The target is a DUF503 domain-containing protein from unclassified Chloroflexota.

Target sequence: MALCYIEIKIDLPFAQNLKDKRSILTSISSRISKKYNVSIAEIDFNDVWKSAKLGMAIVAQNGRIFDSMIECITVYIETTFPEIRVSIIHKEIL

Starting antibody Fv, numbered sequentially along each chain: VH: EVKLVESGGGLVKPGGSLKLSCAASGFDFDDYPMSWVRQTPEKRLEWVVSIYVLGLIYYLDSVKGRFTVSRDNARNILYLQMTSLRSEDTAMYFCARIKVYRSTRALVMDVWGAGTSVTVSS VL: DVLMTQTPLSLPVSLGDQASISCRSSQTLDDDNWNYTLDWFLQKPGQSPKLLIYKVSNRASGVPDRFSGSGSGTDFTLKISRVEAEDLGVYYCFQASFGPSTFGGGTKLEIK

Computed backbone of the complex, before any changes:
Amino acid sequence: MALCYIEIKIDLPFAQNLKDKRSILTSISSRISKKYNVSIAEIDFNDVWKSAKLGMAIVAQNGRIFDSMIECITVYIETTFPEIRVSIIHKEIL
Amino acid sequence: EVKLVESGGGLVKPGGSLKLSCAASGFDFDDYPMSWVRQTPEKRLEWVVSIYVLGLIYYLDSVKGRFTVSRDNARNILYLQMTSLRSEDTAMYFCARIKVYRSTRALVMDVWGAGTSVTVSS
Amino acid sequence: DVLMTQTPLSLPVSLGDQASISCRSSQTLDDDNWNYTLDWFLQKPGQSPKLLIYKVSNRASGVPDRFSGSGSGTDFTLKISRVEAEDLGVYYCFQASFGPSTFGGGTKLEIK
């Protein structure tokens, strides 16, 4: 059994307030969780409405699938939400 | 077999209202941005509105405040509510799916419906 | 607004000819901050537009390799190396680099 933890930075240039940001992040998190077996949380408490950091945890019996799963999730985010910018800024296998 | 089917067009007097529908099938509708594009009797194409997955909406300035785009993701239907219609709104109205090509980072209207006709005439 | 000017308005050809259609924008479209620059569509009689070329030079799925796009800045070209009967119709260029997104006026490709 293996665990992978990644941190994703999201830029939200169109967000107008913190309520807007929370609604957007909830939609992103919910859509990813519908398609992939991952746990997602906002890990940055800051008051910046045009940026966010999400933490994502993936559990698998076998660590060989983490790279392909991260790629699938990254492709899904980039193709579904073209209005945001996404980058992986941290990856750790535990 | 991605398919888009528009309906709800018709003849309307200036100042009137119409609501267009676009039924989508063959793809995960709620994961795609969508657009309305119109073609005038002179065959000019004019982008009208785009609606993005996260709720961002951009309107052509001349329709802003008169047209409202919405989507029903449970039923896979895109709507265009048109009010205060003018003769210059006379056109064939198409809905289109926006697809992202990841390698080029291009957003493209890759699939269009057949269109529904709107005539605004006194 | 970005004005897209297509030339010619009508292009009569014989089957098998090479065809070239020009699109000029009123301002430069090379903007790396956006996810798209310039696309080409074909509308055959009685049909909706279909995507041919996206982001200047990339052929859409199922588009024959006799279609090619090129250009940069303000000047863009669609070429058809050997015109076939199925290529006849109206060609439109389209920019979405700057809001509002705008189409060219169209070029009708037709038989002499």

Every structure and binding outcome here was computed, with no affinity measurements behind it.

## Candidate 1

Heavy D30M, Y52F and L107E together came out behind the starting design in the prediction. Heavy D30 had made a backbone hydrogen bond to target R31, heavy Y52 had rested on target P82 and E83, and heavy L107 on P82. The candidate could not be placed reliably, but a charge beside that nonpolar proline ring may have been costly.

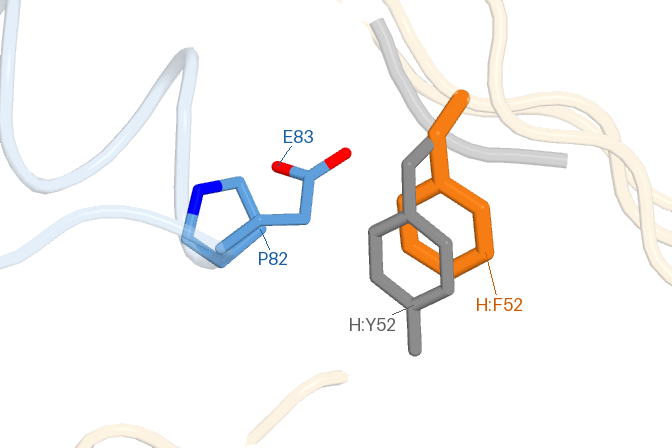
Heavy Y52F near target P82 and E83, with the old side chain gray, the new one orange and target residues blue. Throughout, dashed lines are the polar contacts of just the one model drawn; only those that persist from model to model count as bonds in the text.

## Candidate 2

Heavy V100I and R102L, with light N35I, were expected to reduce affinity sharply. Heavy V100 had lain against target T79 and P82, while light N35 had no stable contact. Heavy R102 had formed salt bridges with target E71 and E78. Leucine cannot do that, a plausible liability, although the new pose was uncertain.

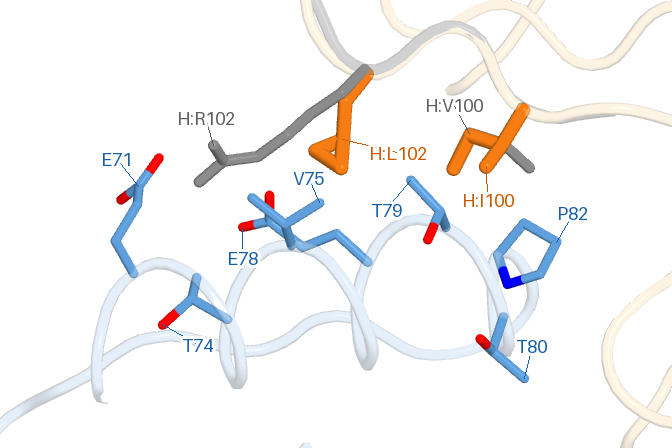
Heavy R102L and V100I, overlaid on the earlier pose, near target E71, E78, T79 and P82.

## Candidate 3

Heavy Y52I with L107G was predicted to be severely damaging. Both original side chains had touched target P82. No dependable pose emerged, but losing an aromatic ring and a whole leucine side chain probably left that proline poorly covered.

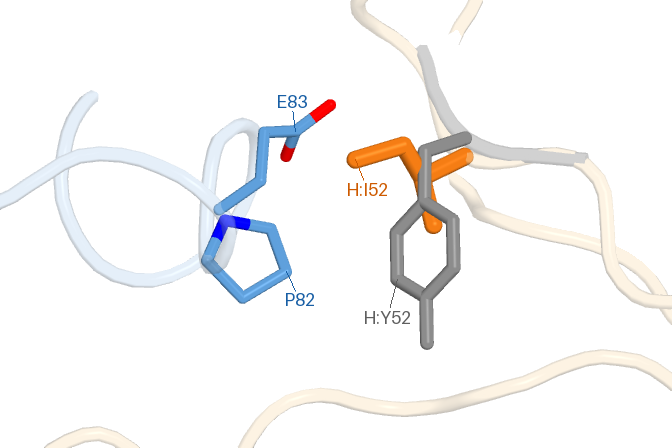
Heavy Y52I, overlaid on the earlier pose, beside target P82 and E83.

## Candidate 4

Heavy L56R and L107I were expected to enhance affinity greatly, and this became the working design. Heavy R56 kept the leucine's contact with target F14 and also reached E83, while heavy I107 stayed on target P82. Arginine's long stem and positive tip may suit this mixed aromatic and acidic patch. Heavy L54, however, lost its contacts with target F14 and E83, so the contacts only partly explained the gain.

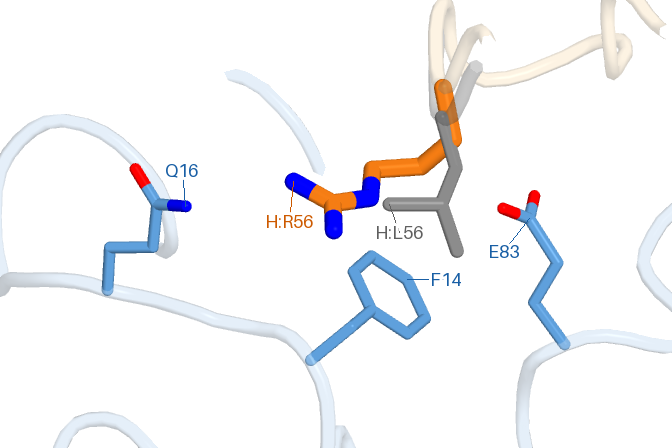
Heavy L56R with target F14, Q16 and E83.

## Candidate 5

With heavy D31E and P33S plus light N35Q, the antibody was much less likely to bind, by the model. Of the original residues, only heavy D31 had steady contacts in the working design: salt bridges to target R31 and K35, a hydrogen bond to Y76, and packing against Y76 and T80. Glutamate kept the charge but may have been too long. The pose was too uncertain to tell.

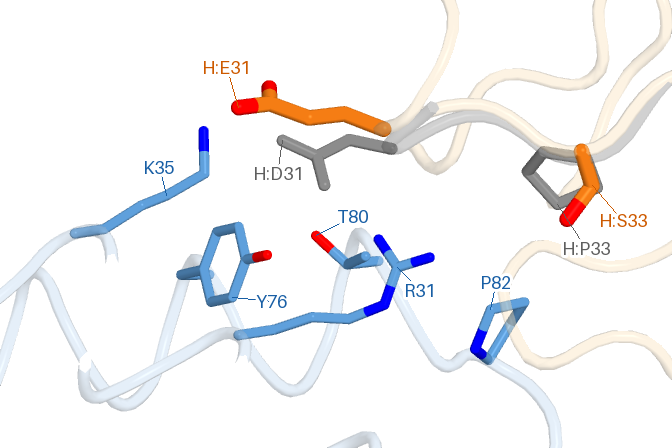
Heavy D31E and P33S, overlaid on the earlier pose, near target R31, K35, Y76 and P82.

## Candidate 6

Heavy Y58W and V100F came out far behind in the prediction. Heavy Y58 had only grazed target E83, and tryptophan found no lasting partner. Heavy F100 kept target T79 and P82 and added E78, while heavy R56 lost its packing on target E83. The larger rings may have shifted the fit, and the added contact brought no net benefit.

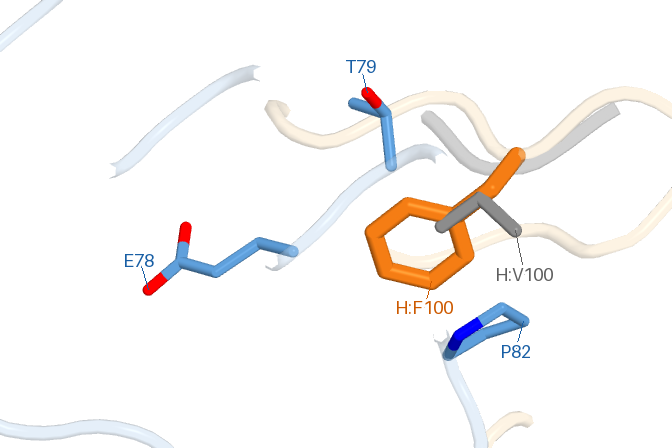
Heavy V100F against target E78, T79 and P82.

## Candidate 7

Light N33K, Y36K and F98L were predicted to be advantageous, and all three joined the working design. None of the old residues had held a steady contact, and neither lysine did here. Light L98, however, settled against target P82 and E83. A flexible hydrophobic side chain may have fitted there better than a ring, though it was not tested alone.

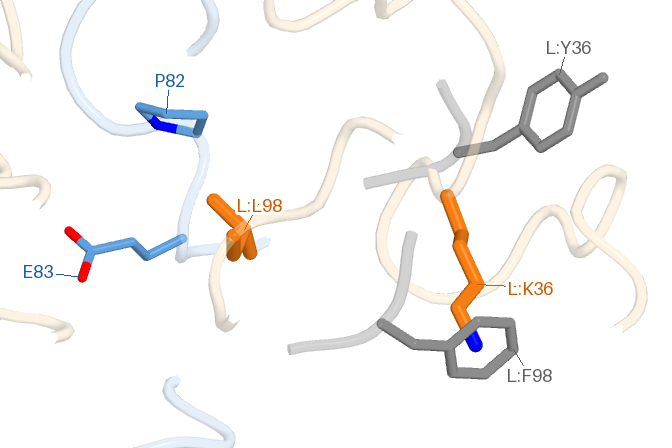
Light F98L and Y36K with target P82 and E83, the old binder overlaid on the new pose.

## Candidate 8

For heavy Y52W, L54F and V100P, the model expected a steep reduction in affinity. Heavy Y52 and V100 had flanked target P82, and heavy L54 had nestled against target I28 and F81. No trustworthy pose resulted. Bigger rings could have crowded these sites, and proline could have bent the third heavy loop.

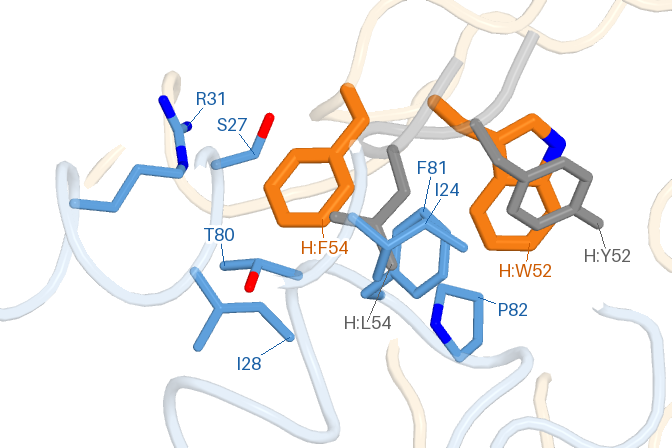
Heavy L54F and Y52W near target I24, I28, F81 and P82.

## Candidate 9

Heavy Y52F and R102Y were predicted to be highly damaging. Heavy F52 still touched target P82 and E83. Heavy Y102 preserved packing on target V75 and E78 but lost the salt bridges to E71 and E78, suggesting that packing could not replace charge. Heavy R105 no longer sat close to the like-charged target R85, but that did not rescue the candidate.

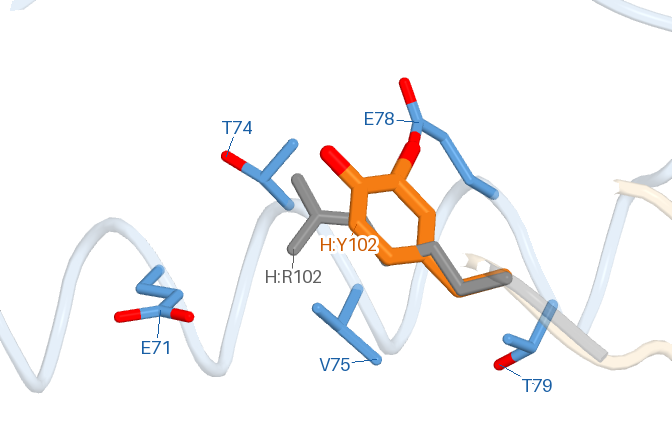
Heavy R102Y beside target E71, V75 and E78.

## Candidate 10

Heavy D30L and V100I with light L98D left the antibody less likely to bind, by the model. Heavy L30 retained the backbone hydrogen bond to target R31 and added packing there, and heavy I100 kept target T79 and P82. Light D98 lost the leucine's hold on target P82 and E83, perhaps because an acid suits neither a proline ring nor a neighboring glutamate.

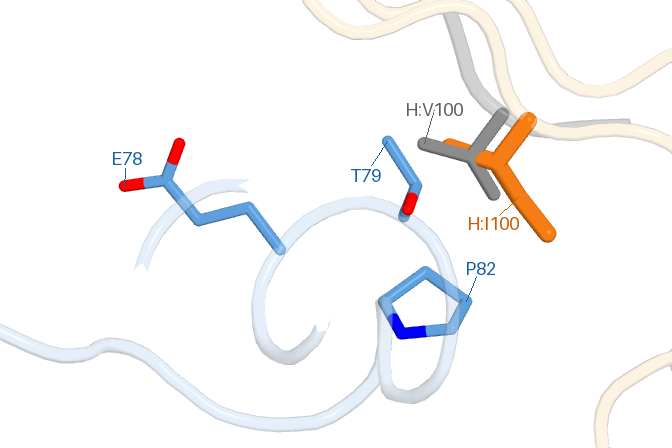
Heavy V100I with target E78, T79 and P82.

## Candidate 11

Heavy D31W and R56G, together with light W34V, fell far behind in the prediction. Tryptophan could not reproduce heavy D31's salt bridges to target R31 and K35. Glycine removed the heavy-chain arginine lying on target F14 and E83, and valine replaced the light-chain ring on target P13. With the pose unresolved, these losses could not be weighed separately.

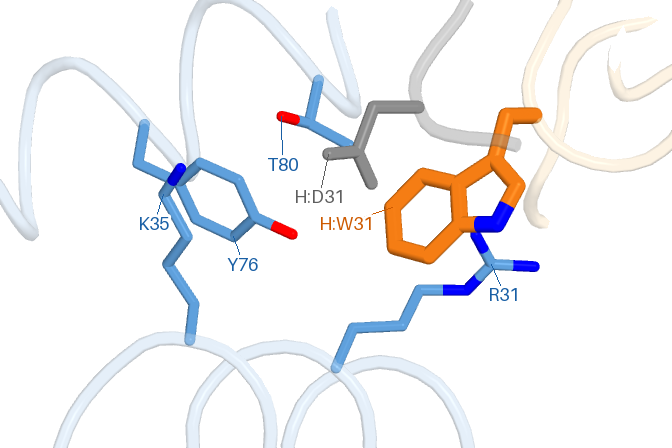
Heavy D31W near target R31, K35, Y76 and T80.

## Candidate 12

A large reduction in affinity was expected from heavy D31Y, V100A and R102M. These neutralized both the aspartate facing target R31 and K35 and the arginine facing target E71 and E78, while shrinking the side chain on target T79 and P82. The model found no convincing arrangement, plausibly because both charged anchors were gone.

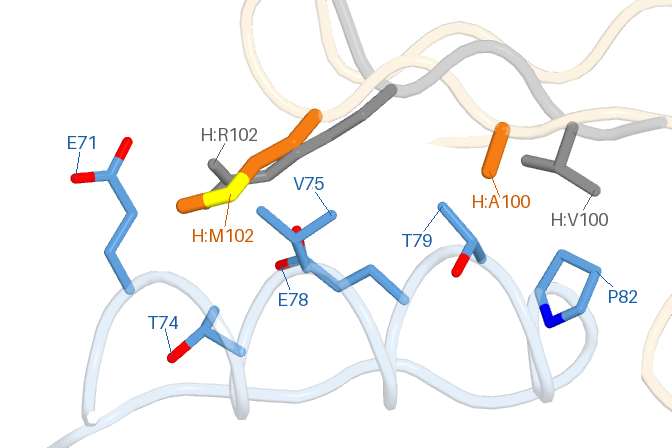
Heavy R102M and V100A near target E71, E78, T79 and P82.

## Candidate 13

Heavy V53L with light V56I and P100V came out ahead in the prediction and became the working design. Heavy L53 touched the same target residues as valine, R31, T80 and F81, perhaps filling the space better. Neither light position made steady contact before or after. Heavy L54 regained its packing and backbone hydrogen bond with target E83, and heavy R56 gained a backbone hydrogen bond there too. Meanwhile heavy D31 slipped off target T80, and light W34 off target P13.

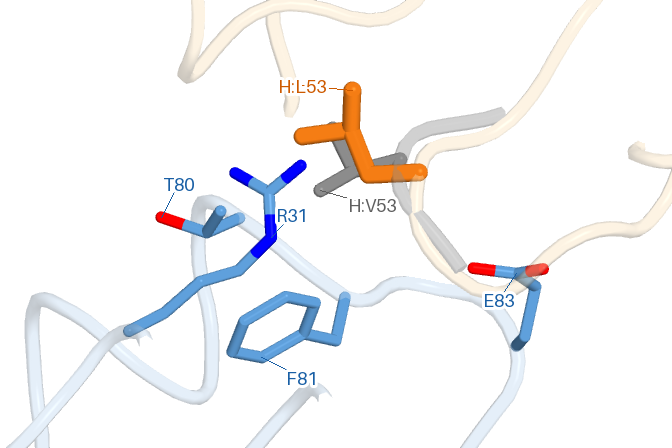
Heavy V53L among target R31, T80, F81 and E83.

## Candidate 14

Heavy R56E and R105S plus light N35A were expected to reduce affinity markedly. In the working design, heavy R56 formed a salt bridge with target D20 and engaged E83. Glutamate touched only target F14, probably repelled by those acids. Light A35 lost a hydrogen bond to target R85, and heavy S105 shed both packing and a like-charge encounter with that same residue.

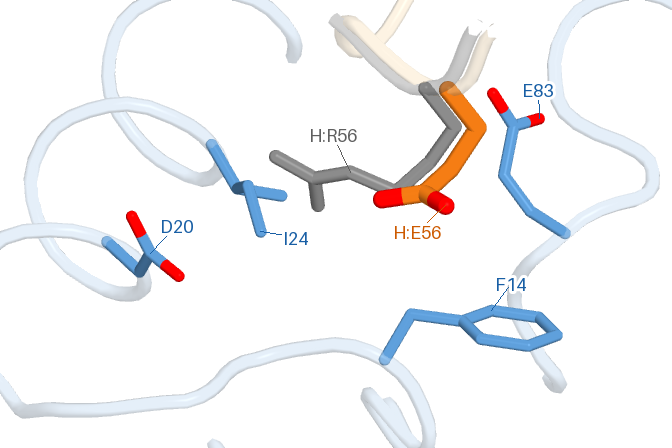
Heavy R56E near target F14, D20 and E83.

## Candidate 15

By the model, heavy D31T and R102E with light L98N made binding far less likely. Threonine removed the charge facing target R31 and K35, glutamate put an acid opposite target E71 and E78, and asparagine replaced the leucine on target F14, P82 and E83. Any of these could have contributed, and the pose remained uncertain.

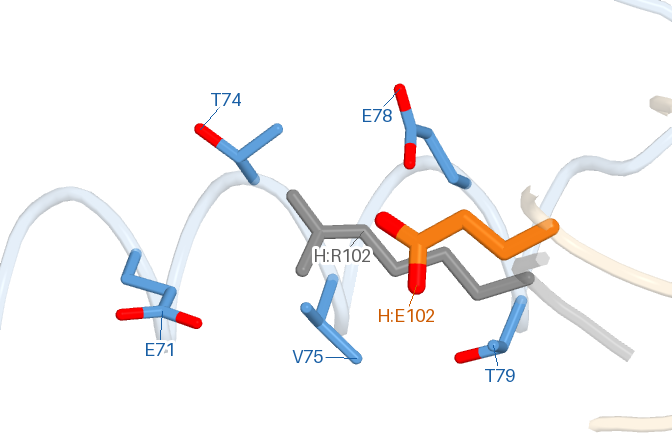
Heavy R102E beside target E71, V75 and E78.

## What the predictions favored

Candidate 13 was the best overall, with a confidently modelled interface and a predicted affinity far above that of the start. It carried heavy V53L, L56R and L107I, and light N33K, Y36K, V56I, F98L and P100V.

Its sequence: VH: EVKLVESGGGLVKPGGSLKLSCAASGFDFDDYPMSWVRQTPEKRLEWVVSIYLLGRIYYLDSVKGRFTVSRDNARNILYLQMTSLRSEDTAMYFCARIKVYRSTRAIVMDVWGAGTSVTVSS VL: DVLMTQTPLSLPVSLGDQASISCRSSQTLDDDKWNKTLDWFLQKPGQSPKLLIYKISNRASGVPDRFSGSGSGTDFTLKISRVEAEDLGVYYCFQASLGVSTFGGGTKLEIK

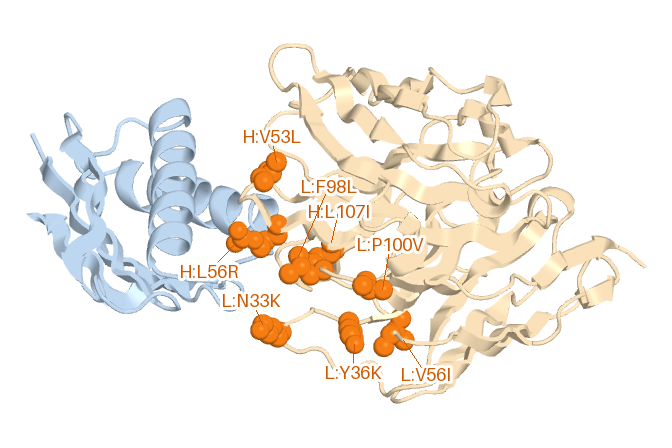
The final complex, with the target pale blue, the binder pale orange and the changed side chains as orange spheres.

The predictions favored a hydrophobic center with matched charges around it, although mutations always came in groups and individual roles remained inferences. Target P82 was surrounded by heavy Y52, V100 and I107 and light L98, while heavy L53 and L54 covered target F81 and the adjacent helix. Apart from the tyrosine, these were all modestly sized aliphatic side chains.

Around that center, the predictions favored acids at heavy 28, 30 and 31 facing target R31, K34 and K35, with aspartate in particular at heavy 31. They favored arginine at heavy 102 for target E71 and E78, and at heavy 56 for target D20 and E83. Light K33 and W34 added packing on target F14, and light D32 and N35 hydrogen-bonded to target R85.

The changes to avoid, going by the predictions, were neutralizing or reversing the charged anchors, putting acids or glycine beside target P82, and introducing larger aromatic rings at heavy 52, 54 or 100.